# Mutating a minibinder against a Cohaesibacter Tat signal sequence protein

The target, a Cohaesibacter protein annotated as a Tat (twin-arginine translocation) pathway signal sequence: MTTMKDYLKKLCFASLFTLAVADASANGTLGIELNNAVNHDSVCRLSFQIHNGLDHPLEAIGLEVVLLDKEGLATDFLMLRAGNMPKGKRRIRQFNLPDVNCNTLGEVLINDISECAAGDLDANGCLAALVPSSRIDIKLGL

The starting 78-residue minibinder: MSEELREIKEFLARLARKKGGSSLMVIDEDDDPTTVVIYLPLSMDEEEMRELIRLLRKAQKENGYNFVVRRPKRFLRR

The site centres on the target strand from Thr75 to Arg81. The binder's third strand pairs with it, backbone to backbone, through Phe67 and Val69, while its second helix covers target Phe77 and Met79. Target Glu64 and Asp112 lie to one side, and the stretch from Phe95 to Asp99 to the other.

Every structure and every effect on binding described here is predicted by computation, not measured. Each step mutates the working design, the best so far, and is compared with it.

## Gln60Glu

Gln60Glu makes the modelled interaction much weaker. Binder Gln60, in helix 2, hydrogen-bonds to the backbone of target Met79 and rests against Met79 and Arg81. The variant has no reliable pose. Glutamate keeps the shape but adds charge and cannot donate a hydrogen bond, which may be the problem.

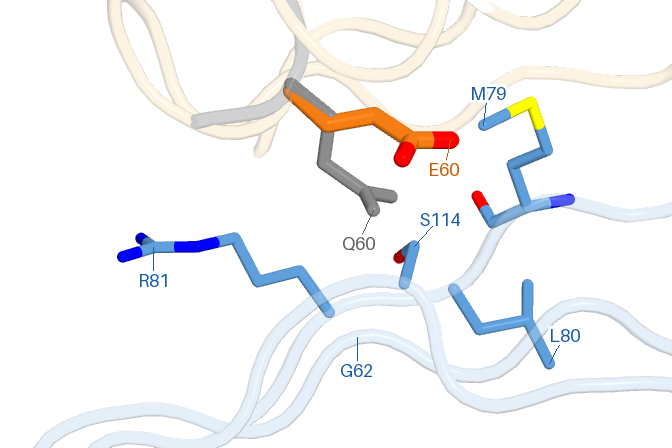
Gln60Glu, laid onto the earlier pose near Met79 and Arg81, with the old side chain gray, the new one orange and target residues blue. The close-ups each come from a single predicted structure, whose polar contacts are dashed; only those that persist from model to model count as bonds in the text.

## Arg57Gln/Phe67Leu

With Arg57Gln/Phe67Leu, the modelled interaction weakens sharply and no convincing complex emerges. Binder Arg57 forms salt bridges with target Glu64 and Asp112, which neutral glutamine cannot do. Leucine also offers target Met79 less surface than Phe67 does. Either change could be responsible.

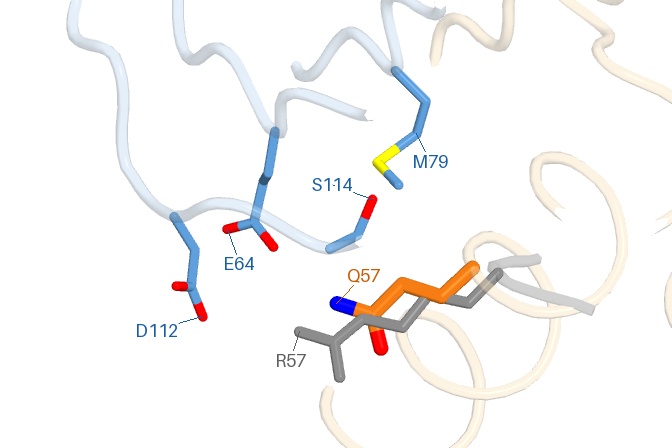
Arg57Gln with target Glu64, Met79, Asp112 and Ser114.

## Arg57Lys/Gln60Tyr/Val69Ile

Arg57Lys/Gln60Tyr/Val69Ile gives a far weaker modelled interaction, with the binder's placement uncertain. Lysine keeps the charge but lacks arginine's broad guanidinium for bridging target Glu64 and Asp112. Tyrosine and isoleucine add bulk near target Met79 and Phe77, respectively. Their effects cannot be separated.

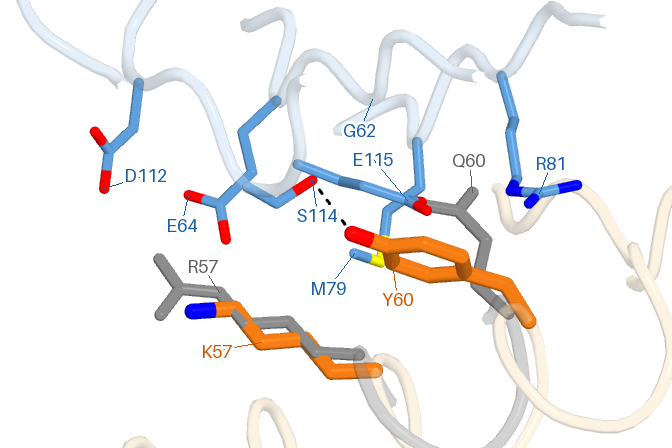
Gln60Tyr and Arg57Lys near target Glu64, Met79, Arg81 and Asp112.

## Ile53Thr/Gln60Phe/Val69Glu

The modelled interaction is much weaker after Ile53Thr/Gln60Phe/Val69Glu. Binder Ile53 and Val69 both lie against target Phe77, and polar replacements probably suit that ring poorly. Phe60, meanwhile, has no side-chain group to hydrogen-bond with target Met79. No dependable pose remains to test these explanations.

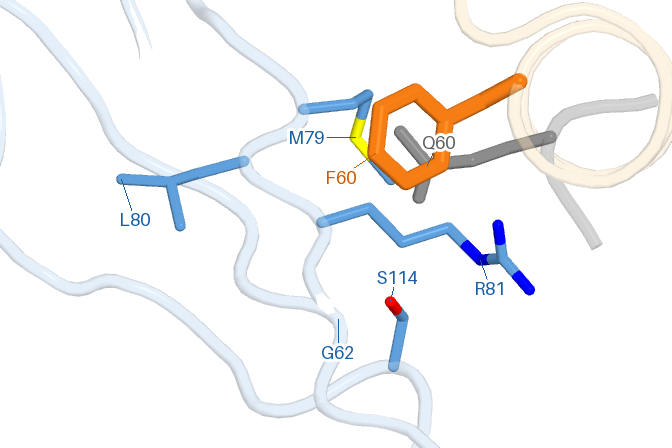
Gln60Phe beside target Met79, Leu80 and Arg81.

## Leu56Phe

Leu56Phe weakens the modelled interaction. Binder Leu56 in helix 2 touches target Met79, and phenylalanine reaches Phe77 as well. However, the neighbouring Arg57 loses its salt bridge to target Asp112, so the ring may gain its contact by disturbing the helix's fit.

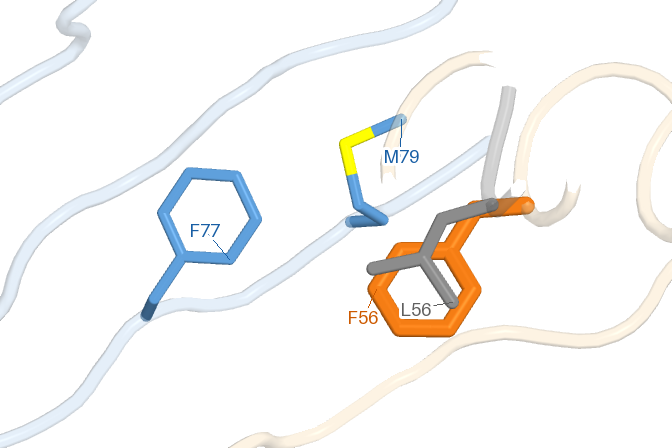
Leu56Phe with target Phe77 and Met79.

## Asp32Phe/Leu56Phe

Under Asp32Phe/Leu56Phe, the modelled interaction becomes far weaker and the pose unreliable. Binder Asp32 sits in a loop grazing target Asn96. Since Leu56Phe alone costs less, an aromatic ring at this polar edge seems to add to the damage.

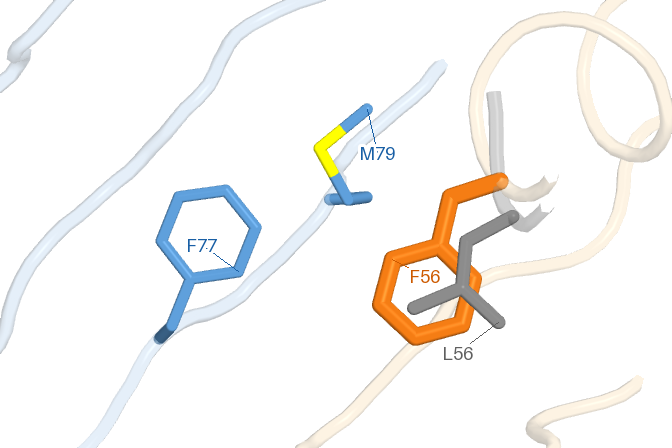
Leu56Phe in the double mutant, alongside target Phe77 and Met79.

## Phe67Val/Val69Gln

Phe67Val/Val69Gln greatly weakens the modelled interaction, leaving no trustworthy pose. Both residues belong to the binder's pairing strand. Their backbones could still hydrogen-bond in principle, but valine covers less of target Met79 and glutamine brings a polar group to Phe77. The pairing probably needs nonpolar support.

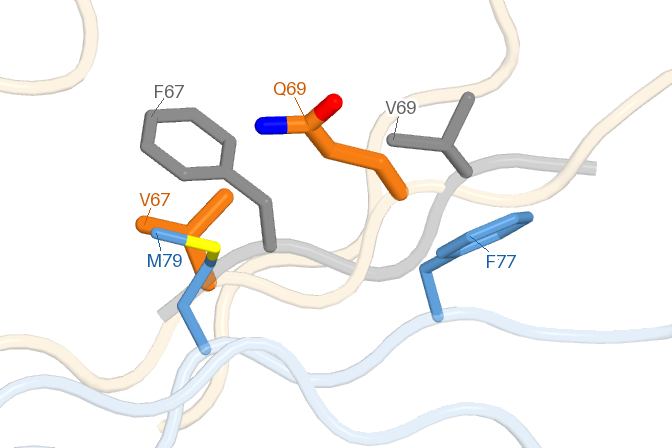
Phe67Val and Val69Gln facing target Met79 and Phe77.

## Lys19His

With Lys19His the modelled interaction gets stronger, and the mutation joins the working design. Neither side chain at this position in binder helix 1 holds a steady contact with the target. Elsewhere, Gln60 stops packing against target Met79 but keeps its hydrogen bond. The contacts do not explain the gain.

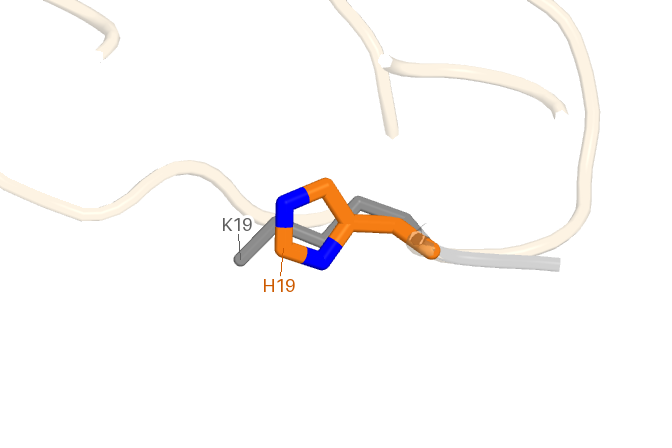
Lys19His, with the old binder laid onto the new pose and no target residue close enough to draw.

## Lys61Leu

A weaker modelled interaction follows Lys61Leu. Lysine and leucine alike only brush target Arg81 and Glu115 from binder helix 2. Leucine may be less suited to these charged surroundings, though no contact change shows it.

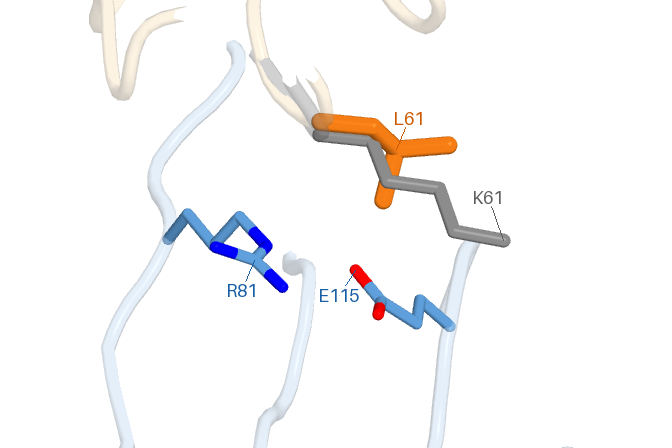
Lys61Leu near target Arg81 and Glu115.

## Arg70Glu

Arg70Glu leaves the modelled interaction much weaker, without a credible pose. Binder Arg70, on the pairing strand, forms a salt bridge with target Asp76 and hydrogen-bonds to the backbone of Pro98. Glutamate can replace neither bond and is probably repelled by Asp76.

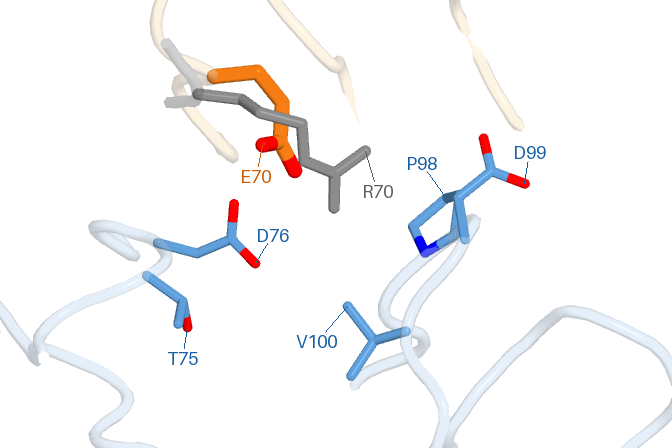
Arg70Glu laid onto the earlier pose, near target Asp76, Pro98 and Asp99.

## Val26Arg/Val68Ile

Val26Arg/Val68Ile strengthens the modelled interaction, and both mutations are kept. In binder strand 1, Val26 has no steady target contact, whereas arginine forms a salt bridge with target Asp99. On the pairing strand, isoleucine keeps valine's contact with target Leu78 and also reaches Leu97, while retaining a strand-friendly branched shape. Binder Arg57 also regains packing against target Met79. Either mutation, or both, could supply the gain.

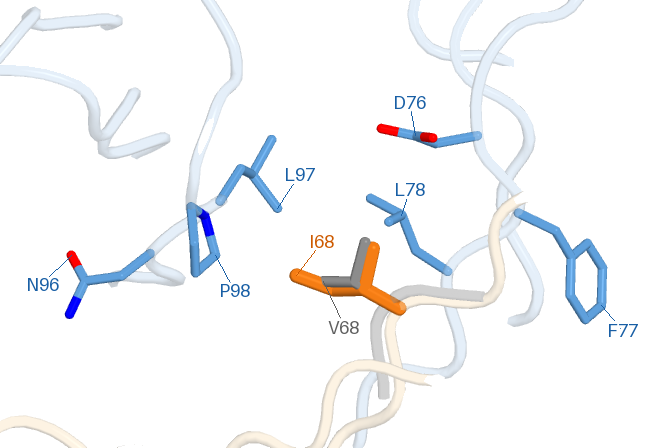
Val68Ile among target Leu78, Leu97 and Pro98.

## Asp28Leu/Asp31Glu/Arg71Pro

The modelled interaction grows stronger with Asp28Leu/Asp31Glu/Arg71Pro, which becomes the working design. Neither aspartate has a steady target contact. Leu28 in binder strand 1 now presses on target Pro98, and the longer Glu31 reaches from its loop to hydrogen-bond with target Asn96. Binder Val37 and Asp32 give up their respective contacts with those residues, so the new side chains may do the same jobs better. Loop position 71 stays peripheral, skimming target Thr75 instead of Ala74. No single mutation can take the credit.

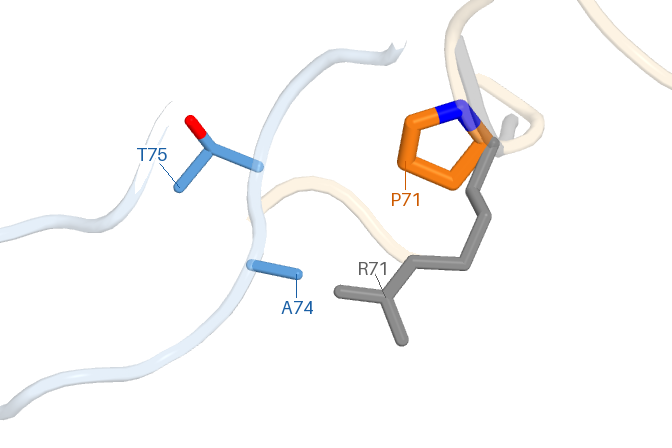
Arg71Pro next to target Ala74 and Thr75.

## Ser2Thr/Asp45Thr

Ser2Thr/Asp45Thr makes the modelled interaction weaker. Neither binder loop position engages the target steadily, before or after. Binder Glu31 loses its hydrogen bond and packing with target Asn96, but how these mutations cause that is unclear.

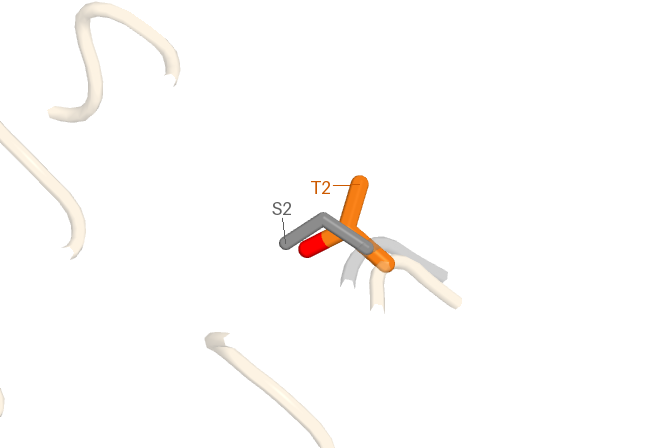
Ser2Thr, with no target residue near enough to show.

## Glu3Lys

After Glu3Lys, the modelled interaction is essentially unchanged, and the working design keeps glutamate. Neither residue makes lasting target contact from binder helix 1, which may be why reversing the charge matters so little.

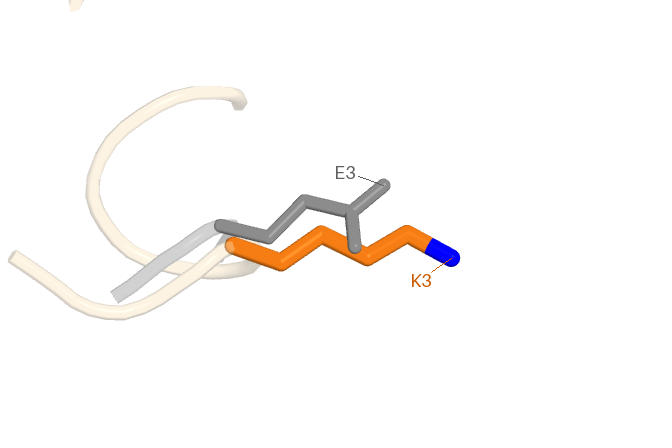
Glu3Lys, too far from the target for any of its residues to be drawn.

## Leu56Met

Leu56Met weakens the modelled interaction considerably. Methionine touches target Met79 just as binder Leu56 does, so the contacts do not account for the drop. Taken with the phenylalanine result, this suggests that leucine's compact, branched shape matters here.

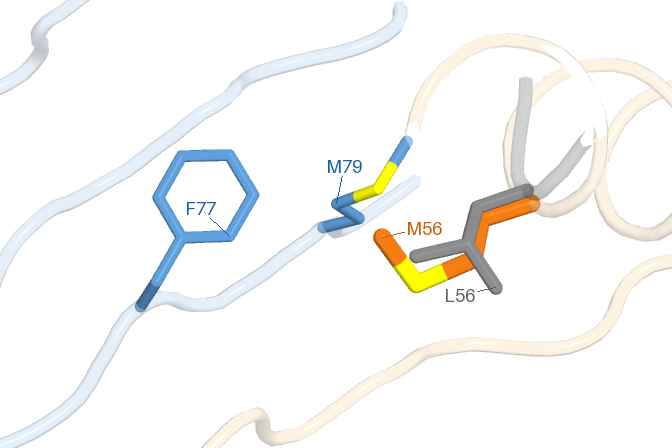
Leu56Met beside target Phe77 and Met79.

## Tyr65Ile/Arg70Asn

With Tyr65Ile/Arg70Asn, the modelled interaction gets much weaker. Binder loop position 65 has only glancing contact with target Met79 either way. Short, neutral Asn70 merely grazes target Thr75 and Asp76, losing the salt bridge and the bond to the Pro98 backbone. Binder Val37 and Tyr39 pick up contacts with target Pro98 and Asp99 without compensating. Given Arg70Glu, losing arginine is the likelier cause.

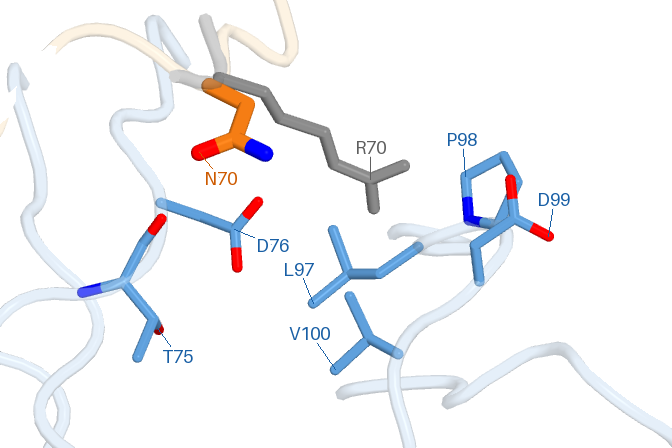
Arg70Asn near target Thr75, Asp76 and Pro98.

## Glu31Lys/Tyr39Phe

Glu31Lys/Tyr39Phe produces a far weaker modelled interaction. Binder Lys31 loses glutamate's hold on target Asn96, and Phe39 in strand 2, lacking tyrosine's hydroxyl, no longer brushes target Asp99. Binder Asp32 resumes its bond to Asn96 and Ile68 reaches target Pro98, but that is not enough. Either mutation may contribute.

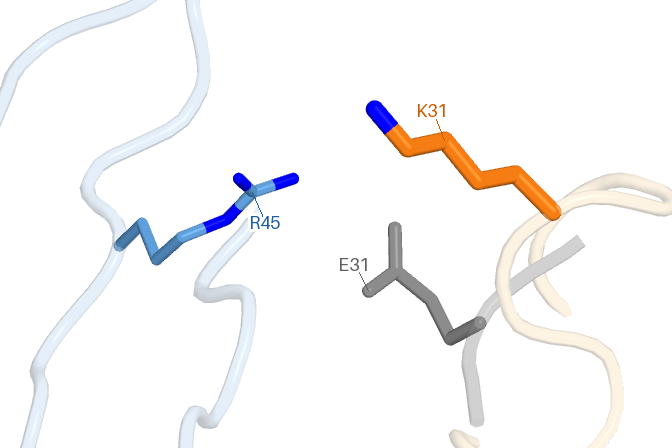
Glu31Lys with target Arg45, the old binder laid onto the new pose.

## Gln60Arg/Glu62Lys

The modelled interaction gets weaker with Gln60Arg/Glu62Lys. Binder Arg60 packs more widely, forms a salt bridge with target Glu64, and hydrogen-bonds to Ser114 and the backbones of Leu63 and Leu80. It loses glutamine's bond to the Met79 backbone, however, and may compete with binder Arg57 for Glu64. Binder position 62 has no steady contact either way, though its charge reversal could also matter.

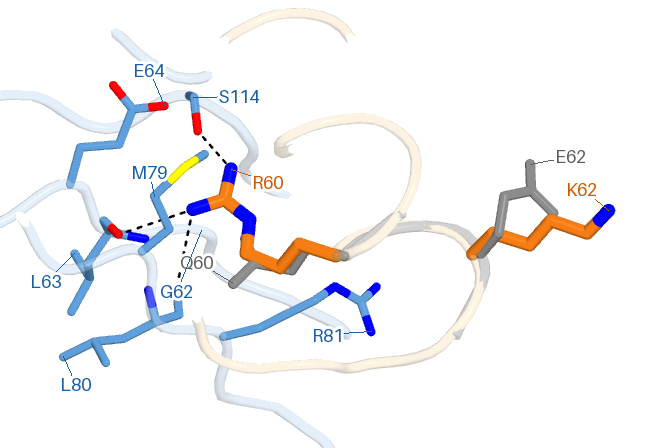
Gln60Arg and Glu62Lys with target Leu63, Glu64, Met79, Leu80 and Ser114.

## The final design and what the target wants

The best design carries Lys19His/Val26Arg/Asp28Leu/Asp31Glu/Val68Ile/Arg71Pro. Its modelled interaction is much stronger than the starting design's, and its interface is predicted with confidence.

Final sequence: MSEELREIKEFLARLARKHGGSSLMRILEDEDPTTVVIYLPLSMDEEEMRELIRLLRKAQKENGYNFIVRPPKRFLRR

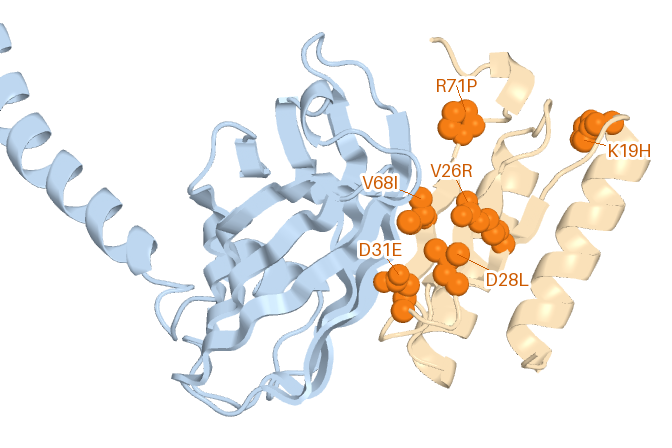
The final complex, with the target pale blue, the binder pale orange and the mutated side chains as orange spheres.

The predictions favor a binder strand paired with target Phe77 and Met79, supported by nonpolar Phe67 and Val69, with Leu56 also against Met79. Ile68 covers target Leu78 and Leu97, while binder Asn66, never varied, contacts Leu80, Phe95 and the Arg81 backbone.

Around this core, they favor binder Arg57 facing target Glu64 and Asp112, Arg70 facing Asp76, and a neutral Gln60 bonded to the Met79 backbone. At the edge, the favored combination puts binder Arg26 by target Asp99, Leu28 on Pro98 and Glu31 at Asn96, although each arrived alongside other mutations.

The predictions argue against acidic residues at binder positions 60 and 70, and against phenylalanine or methionine at 56. Less directly, they disfavor smaller side chains at 67 and polar ones against target Phe77. Extra contacts alone are a poor guide, especially when they cost an existing salt bridge or backbone hydrogen bond.